# Mutating a minibinder against ThiS

The surface this binder covers is a patch of β-strands and neighbouring loops, where valine and leucine side chains lie among polar and charged ones. It belongs to the thiamine biosynthesis protein ThiS from an unclassified member of the Parcubacteria group.

Target sequence: MTTAAEPRRESTVRLVVQDQTERVPFTSGLTVAGLLQSKGVVPNGKNTVSVNGEPVRDPRERTVRENDLVVVTPKVANG

Starting binder, 70 residues: GPEEEAEEKILRKLLKIYRKEIEEARKNGLDVKVPSFLYNFAENYMSKGYFEIPSMFIKLIKKELEELKQ

This is the structural model for those sequences.
């Protein structure tokens, strides 16, 4: 018998917007776009979104996973 | 200019300090994935001459390390 530890009972993702961080609980299937929308952050041409250090091409197609780090920063090379 | 060079030197010293703290936490078995990604972002922006974003990430690295050590 394999006595697996109970999985973590809460699924959370770490969200960083500018200089603020928070843990956001979520249910399976939440996308990065859905996460950002729930926080009033709309990804547009003025922001870069990364997950675990990798830029996200389409936040609508990337689902969040437990303990993911989602970072939203302003684009710095724009006018 | 000399003011921007002085700011860069301060930020690089802070990044070295937090890099060492991240390594120590890693050796102690802590999950340093989040502060490590923030560190890498800060270094990449420093190499491009952008200092505002690294300053923000340094604050976040500090908070993440403090939470890990709780």
């Amino acid at each position: 018998m394999t006595t697996a530890a109970e999985p973590r009972r809460e699924s959370t993702v770490r969200l960083v917007v500018q200089d603020q961080t928070e843990r956001v609980p979520f249910t399976s299937g939440l996308t990065v776009a859905g996460l950002l929308q729930s926080k009033g952050v709309v990804p547009n041409g003025k922001n870069t979104v990364s997950v675990n250090g990798e830029p996200v091409r389409d936040p609508r197609e990337r689902t969040v996973r437990e303990n993911d780090l989602v970072v939203v920063t302003p684009k710095v090379a724009n006018g | 200019g000399p003011e921007e060079e002085a700011e860069e030197k301060i930020l690089r010293k802070l990044l070295k300090i937090y890099r060492k703290e991240i390594e120590e936490a890693r050796k102690n078995g802590l999950d340093v994935k989040v502060p490590s990604f923030l560190y890498n972002f800060a270094e990449n922006y420093m190499s491009k001459g952008y200092f505002e974003i690294p300053s923000m990430f340094i604050k976040l690295i500090k908070k993440e390390l403090e939470e890990l050590k709780q």

Every structure and outcome here is a computed prediction, not a laboratory measurement. Each variant is made from, and compared with, the best design so far, called the incumbent. The first incumbent is the starting binder, which cannot be placed reliably on the target.

## Glu64Gln

Should Glu64Gln go into the affinity-maturation round? No; it is predicted to undermine binding.

The mutation removes a negative charge from the binder's third helix with little change in size. The charge may matter, but neither design docks reliably enough to show why.

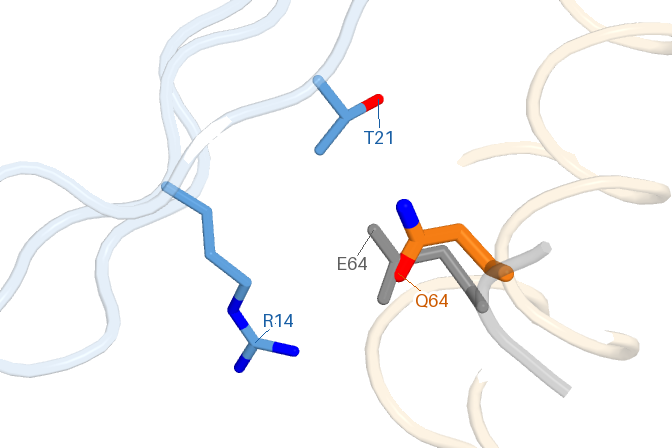
Glu64Gln, with the old side chain in gray, the new one in orange, and target Arg14 and Thr21 in blue. Dashes in these pictures mark polar contacts in a single prediction; some don't hold up in repeat predictions, and the text doesn't count them.

## Phe57Tyr

Is the Phe57Tyr variant a stronger binder? No, it is predicted to bind about as well.

Tyrosine keeps the aromatic ring at this third-helix position and adds a hydroxyl, which seems tolerated. The binder's placement remains uncertain, and Phe57 stays.

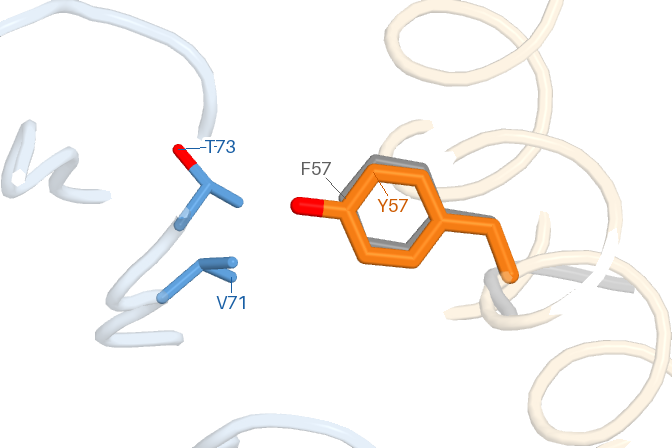
Phe57Tyr, shown with target Val71 and Thr73.

## Phe57Leu

After Phe57Leu, how well does this binder bind? Probably less well than before, according to the prediction.

Leucine is still hydrophobic, but smaller and without a ring. Together with the tyrosine result, this suggests a preference for an aromatic side chain, though there are no dependable contacts to confirm it.

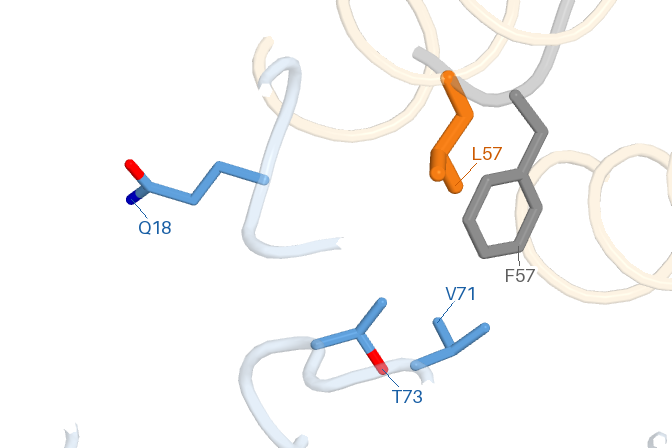
Phe57Leu, shown with target Gln18, Val71 and Thr73.

## Glu64Ser

Would one anticipate Glu64Ser to bind less well than the incumbent? Yes, weaker binding is predicted.

Serine is short and neutral, and the binder again finds no clear placement. Since glutamine also falls behind, the missing carboxylate is a plausible common cause.

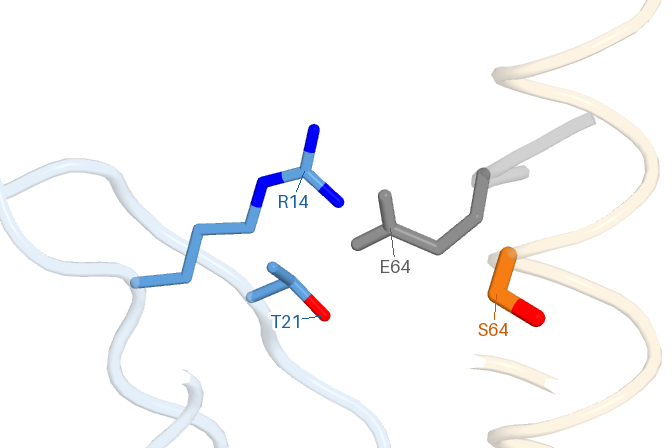
Glu64Ser, shown with target Arg14 and Thr21.

## Val34Asp

Is Val34Asp affinity-enhancing, affinity-reducing or affinity-neutral? It is predicted to be affinity-enhancing.

With an acid replacing valine in its second helix, the binder now takes up a well-defined position. Its Asp34 rests against target Arg14 and Leu69 and forms a salt bridge with the arginine, so charge pairing may help settle the orientation. This variant becomes the incumbent.

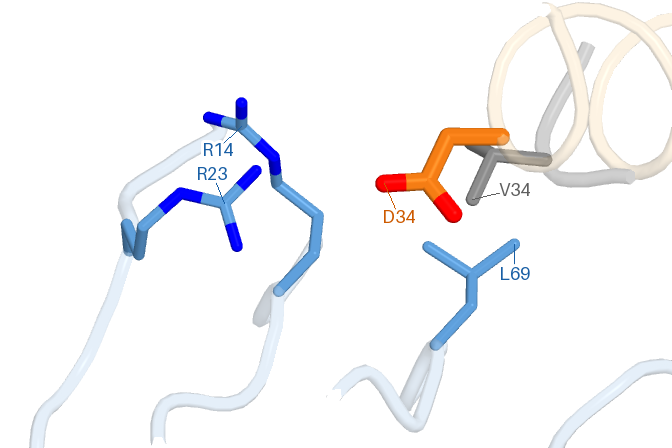
Val34Asp, shown with target Arg14, Arg23 and Leu69.

## Asp34Gln

Should Asp34Gln be carried forward? No; it is predicted to undermine binding severely.

Glutamine is longer and uncharged, so it cannot reproduce the aspartate's salt bridge to target Arg14. The binder's placement becomes uncertain again, suggesting that the short acid helps hold it there.

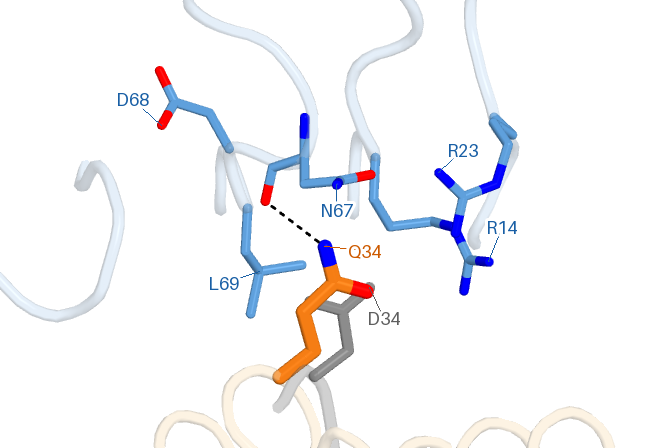
Asp34Gln, shown with target Arg14, Arg23, Asn67, Asp68 and Leu69.

## Phe37Ile

Is the Phe37Ile variant a stronger binder? Yes, it is predicted to be much stronger.

In the second helix, isoleucine touches target Asn52 and Leu69, just as phenylalanine does. The differences lie nearby: binder Lys33 gains a hydrogen bond to target Asn52, and binder Leu38 reaches target Leu69, while binder Phe41 loses contact with target Ser50. The smaller, branched side chain may let the helix seat more snugly. Ile37 joins Asp34 in the incumbent.

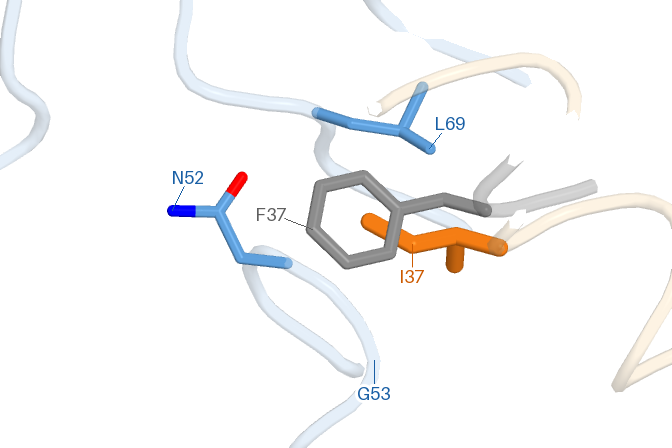
Phe37Ile, shown with target Asn52, Gly53 and Leu69.

## Asp34Gly

After Asp34Gly, how well does this binder bind? It is expected to bind far less well than before.

In this incumbent, Asp34 lies against target Leu69 and no longer shows its salt bridge. Glycine only grazes that leucine. Binder Lys33 also loses its hydrogen bonds to target Asn52 and the Asn67 backbone, and binder Glu64 parts from target Arg14. Flexible glycine may loosen the local structure that positions these contacts.

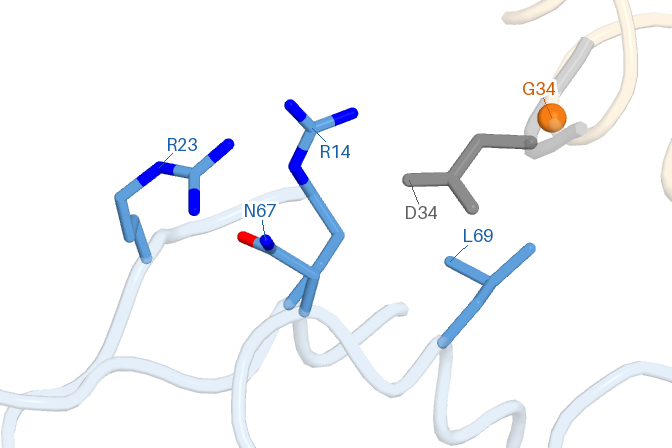
Asp34Gly, shown with target Arg14, Arg23, Asn67 and Leu69.

## Lys33Arg

Would one anticipate Lys33Arg to bind less well than the incumbent? Yes, the computed binding is weaker.

Arginine keeps the positive charge at this second-helix position, along with the hydrogen bonds to target Asn52 and the Asn67 backbone. The contacts do not explain the drop.

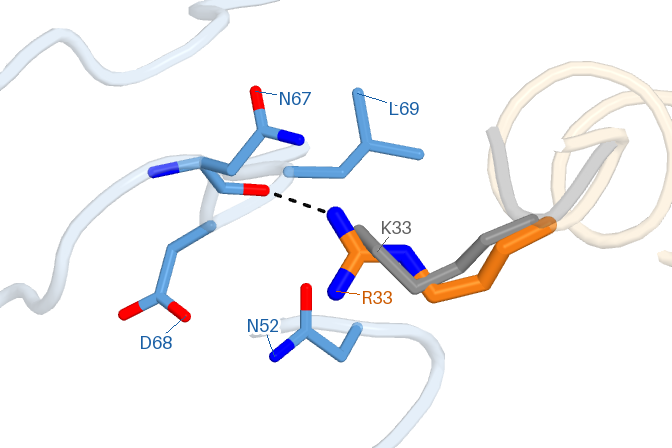
Lys33Arg, shown with target Asn52, Asn67, Asp68 and Leu69.

## Ile37Val

Does Ile37Val enhance affinity, reduce it or leave it unchanged? It is predicted to be affinity-neutral.

Valine is one carbon smaller but still meets target Asn52 and Leu69. Either compact, branched hydrophobic residue appears to suit this spot, and the incumbent keeps Ile37.

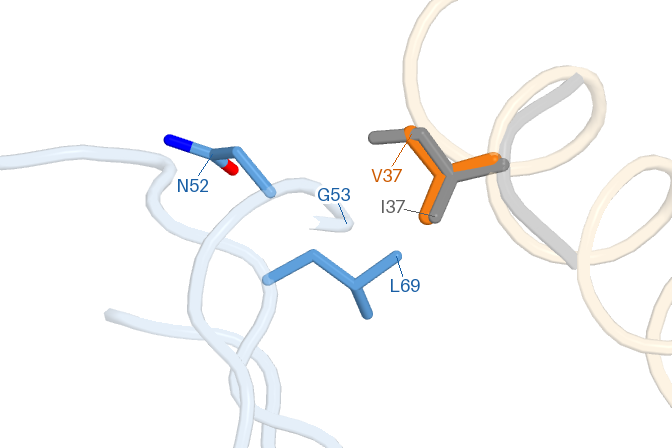
Ile37Val, shown with target Asn52, Gly53 and Leu69.

## Lys63His

Should Lys63His go into the affinity-maturation round? It is optional; predicted binding seems unaffected.

On the binder's third helix, lysine only brushes target Thr21, whereas histidine sits against it. The closer contact brings no evident benefit, so Lys63 stays.

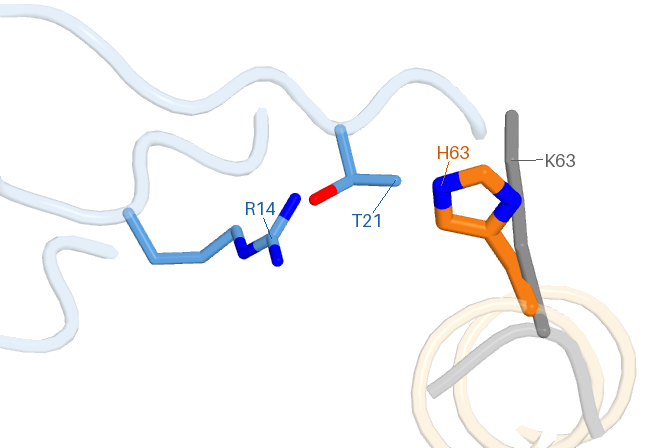
Lys63His, shown with target Arg14 and Thr21.

## Tyr45Met

Is the Tyr45Met variant a stronger binder? No, it is modelled as a far weaker one.

Tyr45, in the binder's second helix, hydrogen-bonds to target Thr73 and leans on target Val76. Methionine has neither the ring nor the hydroxyl and makes no consistent contact with the target. This variant alone cannot show whether those losses cause the drop.

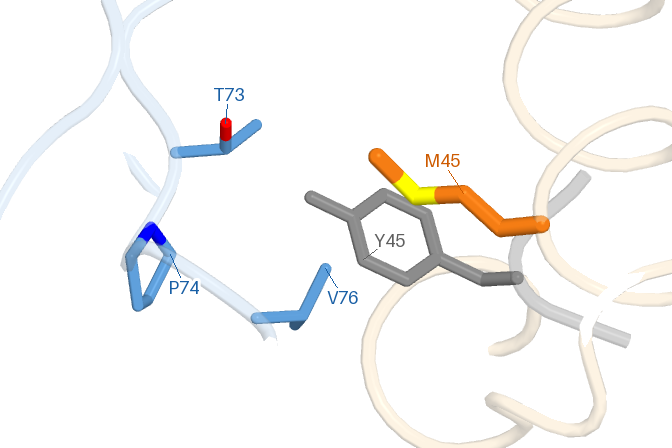
Tyr45Met, shown with target Thr73, Pro74 and Val76.

## Tyr45Ala

After Tyr45Ala, how well does this binder bind? Probably about as well as before, going by the prediction.

Alanine gives up the same contacts with target Thr73 and Val76, so their loss cannot by itself explain the methionine result. Here binder Phe57 gains a contact with target Val16, perhaps through a compensating shift that the small side chain permits. The incumbent retains Tyr45.

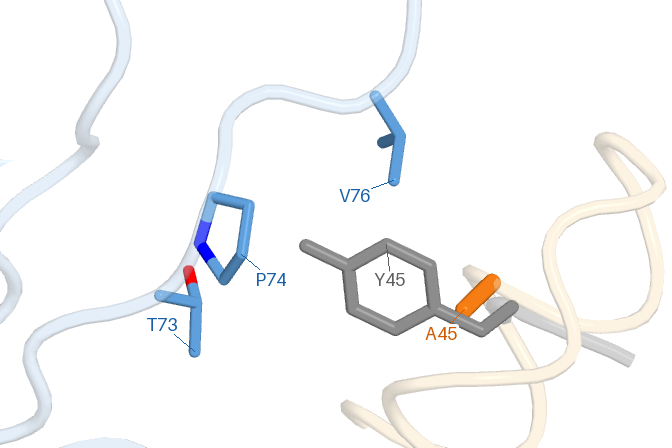
Tyr45Ala, shown with target Thr73, Pro74 and Val76.

## Phe57Asn

Would one anticipate Phe57Asn to bind less well than the incumbent? Yes, much weaker binding is predicted.

The incumbent's Phe57 covers target Val71 and Thr73. With small, polar asparagine there, the binder can no longer be placed reliably. This fits the earlier tyrosine and leucine variants: the patch seems to favor a broad aromatic surface.

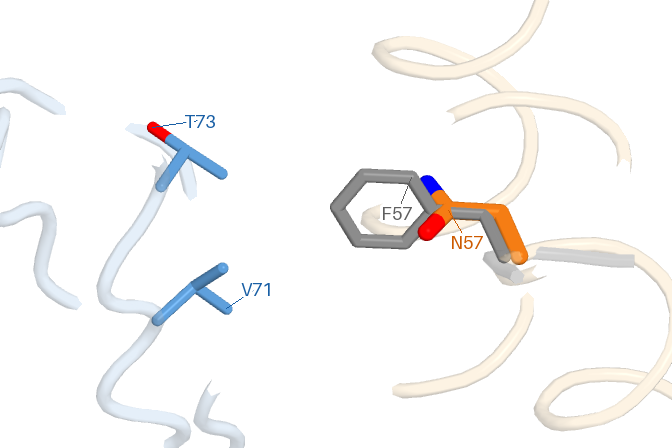
Phe57Asn laid onto the incumbent's pose, with target Val71 and Thr73.

## Asp34Gln alongside Ile37

With Ile37 now in the binder, is Asp34Gln affinity-enhancing, affinity-reducing or affinity-neutral? It is predicted to be strongly affinity-reducing.

This time the binder stays docked. Glutamine keeps the contact with target Leu69 and adds a hydrogen bond to the target's Asn67 backbone, but binder Lys33 loses its bonds to that backbone and to target Asn52. The longer side chain may displace the lysine. Glycine costs the same bonds, which suggests that aspartate supports its neighbour in a way neither replacement can.

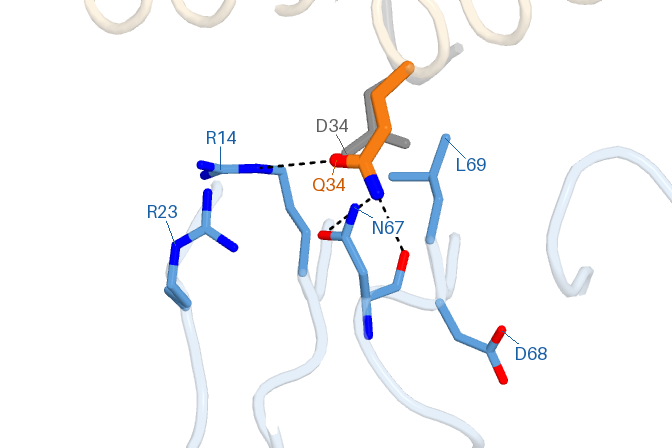
Asp34Gln in the Ile37 design, shown with target Arg14, Arg23, Asn67, Asp68 and Leu69.

## Met56Trp

Should Met56Trp be carried forward? Yes; it is predicted to boost binding.

On the third helix, tryptophan keeps methionine's contacts with target Gln18 and Asp19 and also reaches target Pro74. Binder Lys59 additionally comes against target Asp19 and forms a salt bridge with it. Aromatic rings often sit well against proline, and both the wider coverage and the new charge pair may contribute. This variant becomes the incumbent.

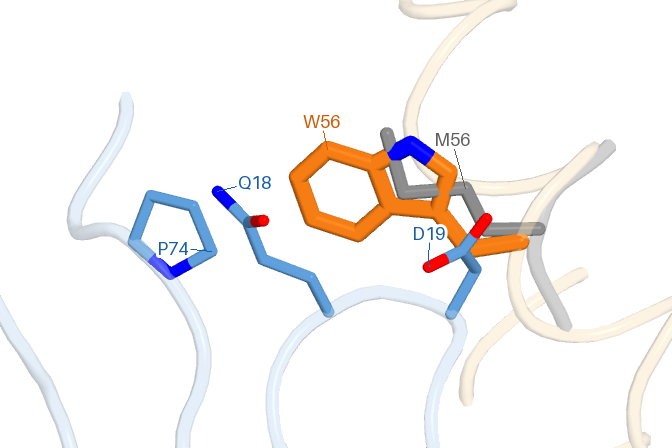
Met56Trp, shown with target Gln18, Asp19 and Pro74.

## Val34Asp/Phe37Ile/Met56Trp

The best design overall carries Val34Asp/Phe37Ile/Met56Trp. It is predicted to bind far better than the starting binder, through a confidently modelled interface formed mainly by its second and third helices.

Final binder: GPEEEAEEKILRKLLKIYRKEIEEARKNGLDVKDPSILYNFAENYMSKGYFEIPSWFIKLIKKELEELKQ

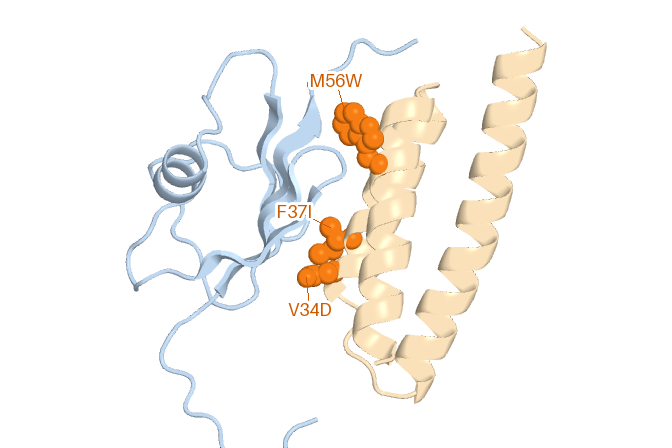
The whole final complex, with the target in pale blue, the binder in pale orange and the Val34Asp/Phe37Ile/Met56Trp side chains as orange spheres.

## What this target wants from a binder

On the binder's second helix, the predictions favor lysine at 33, bonding to target Asn52 and the Asn67 backbone, with aspartate at 34 and isoleucine or valine at 37 against target Leu69. On the third helix, they favor tryptophan at 56 reaching target Pro74, an aromatic ring at 57 over target Val71 and Thr73, and glutamate at 64, which pairs with target Arg14 in the final model.

Binder Leu38, Phe41, Tyr50, Ile53 and Leu60 add packing, while Lys59 and Glu67 form salt bridges to target Asp19 and Arg14, respectively. None of these binder positions is tested by mutation. Binder position 63 accepts lysine or histidine, and position 45 accepts tyrosine or alanine.

The predictions weigh most heavily against glycine or glutamine at binder position 34, phenylalanine at 37, methionine at 45 and asparagine at 57. They also disfavor arginine at 33, valine at 34, leucine at 57, and glutamine or serine at 64.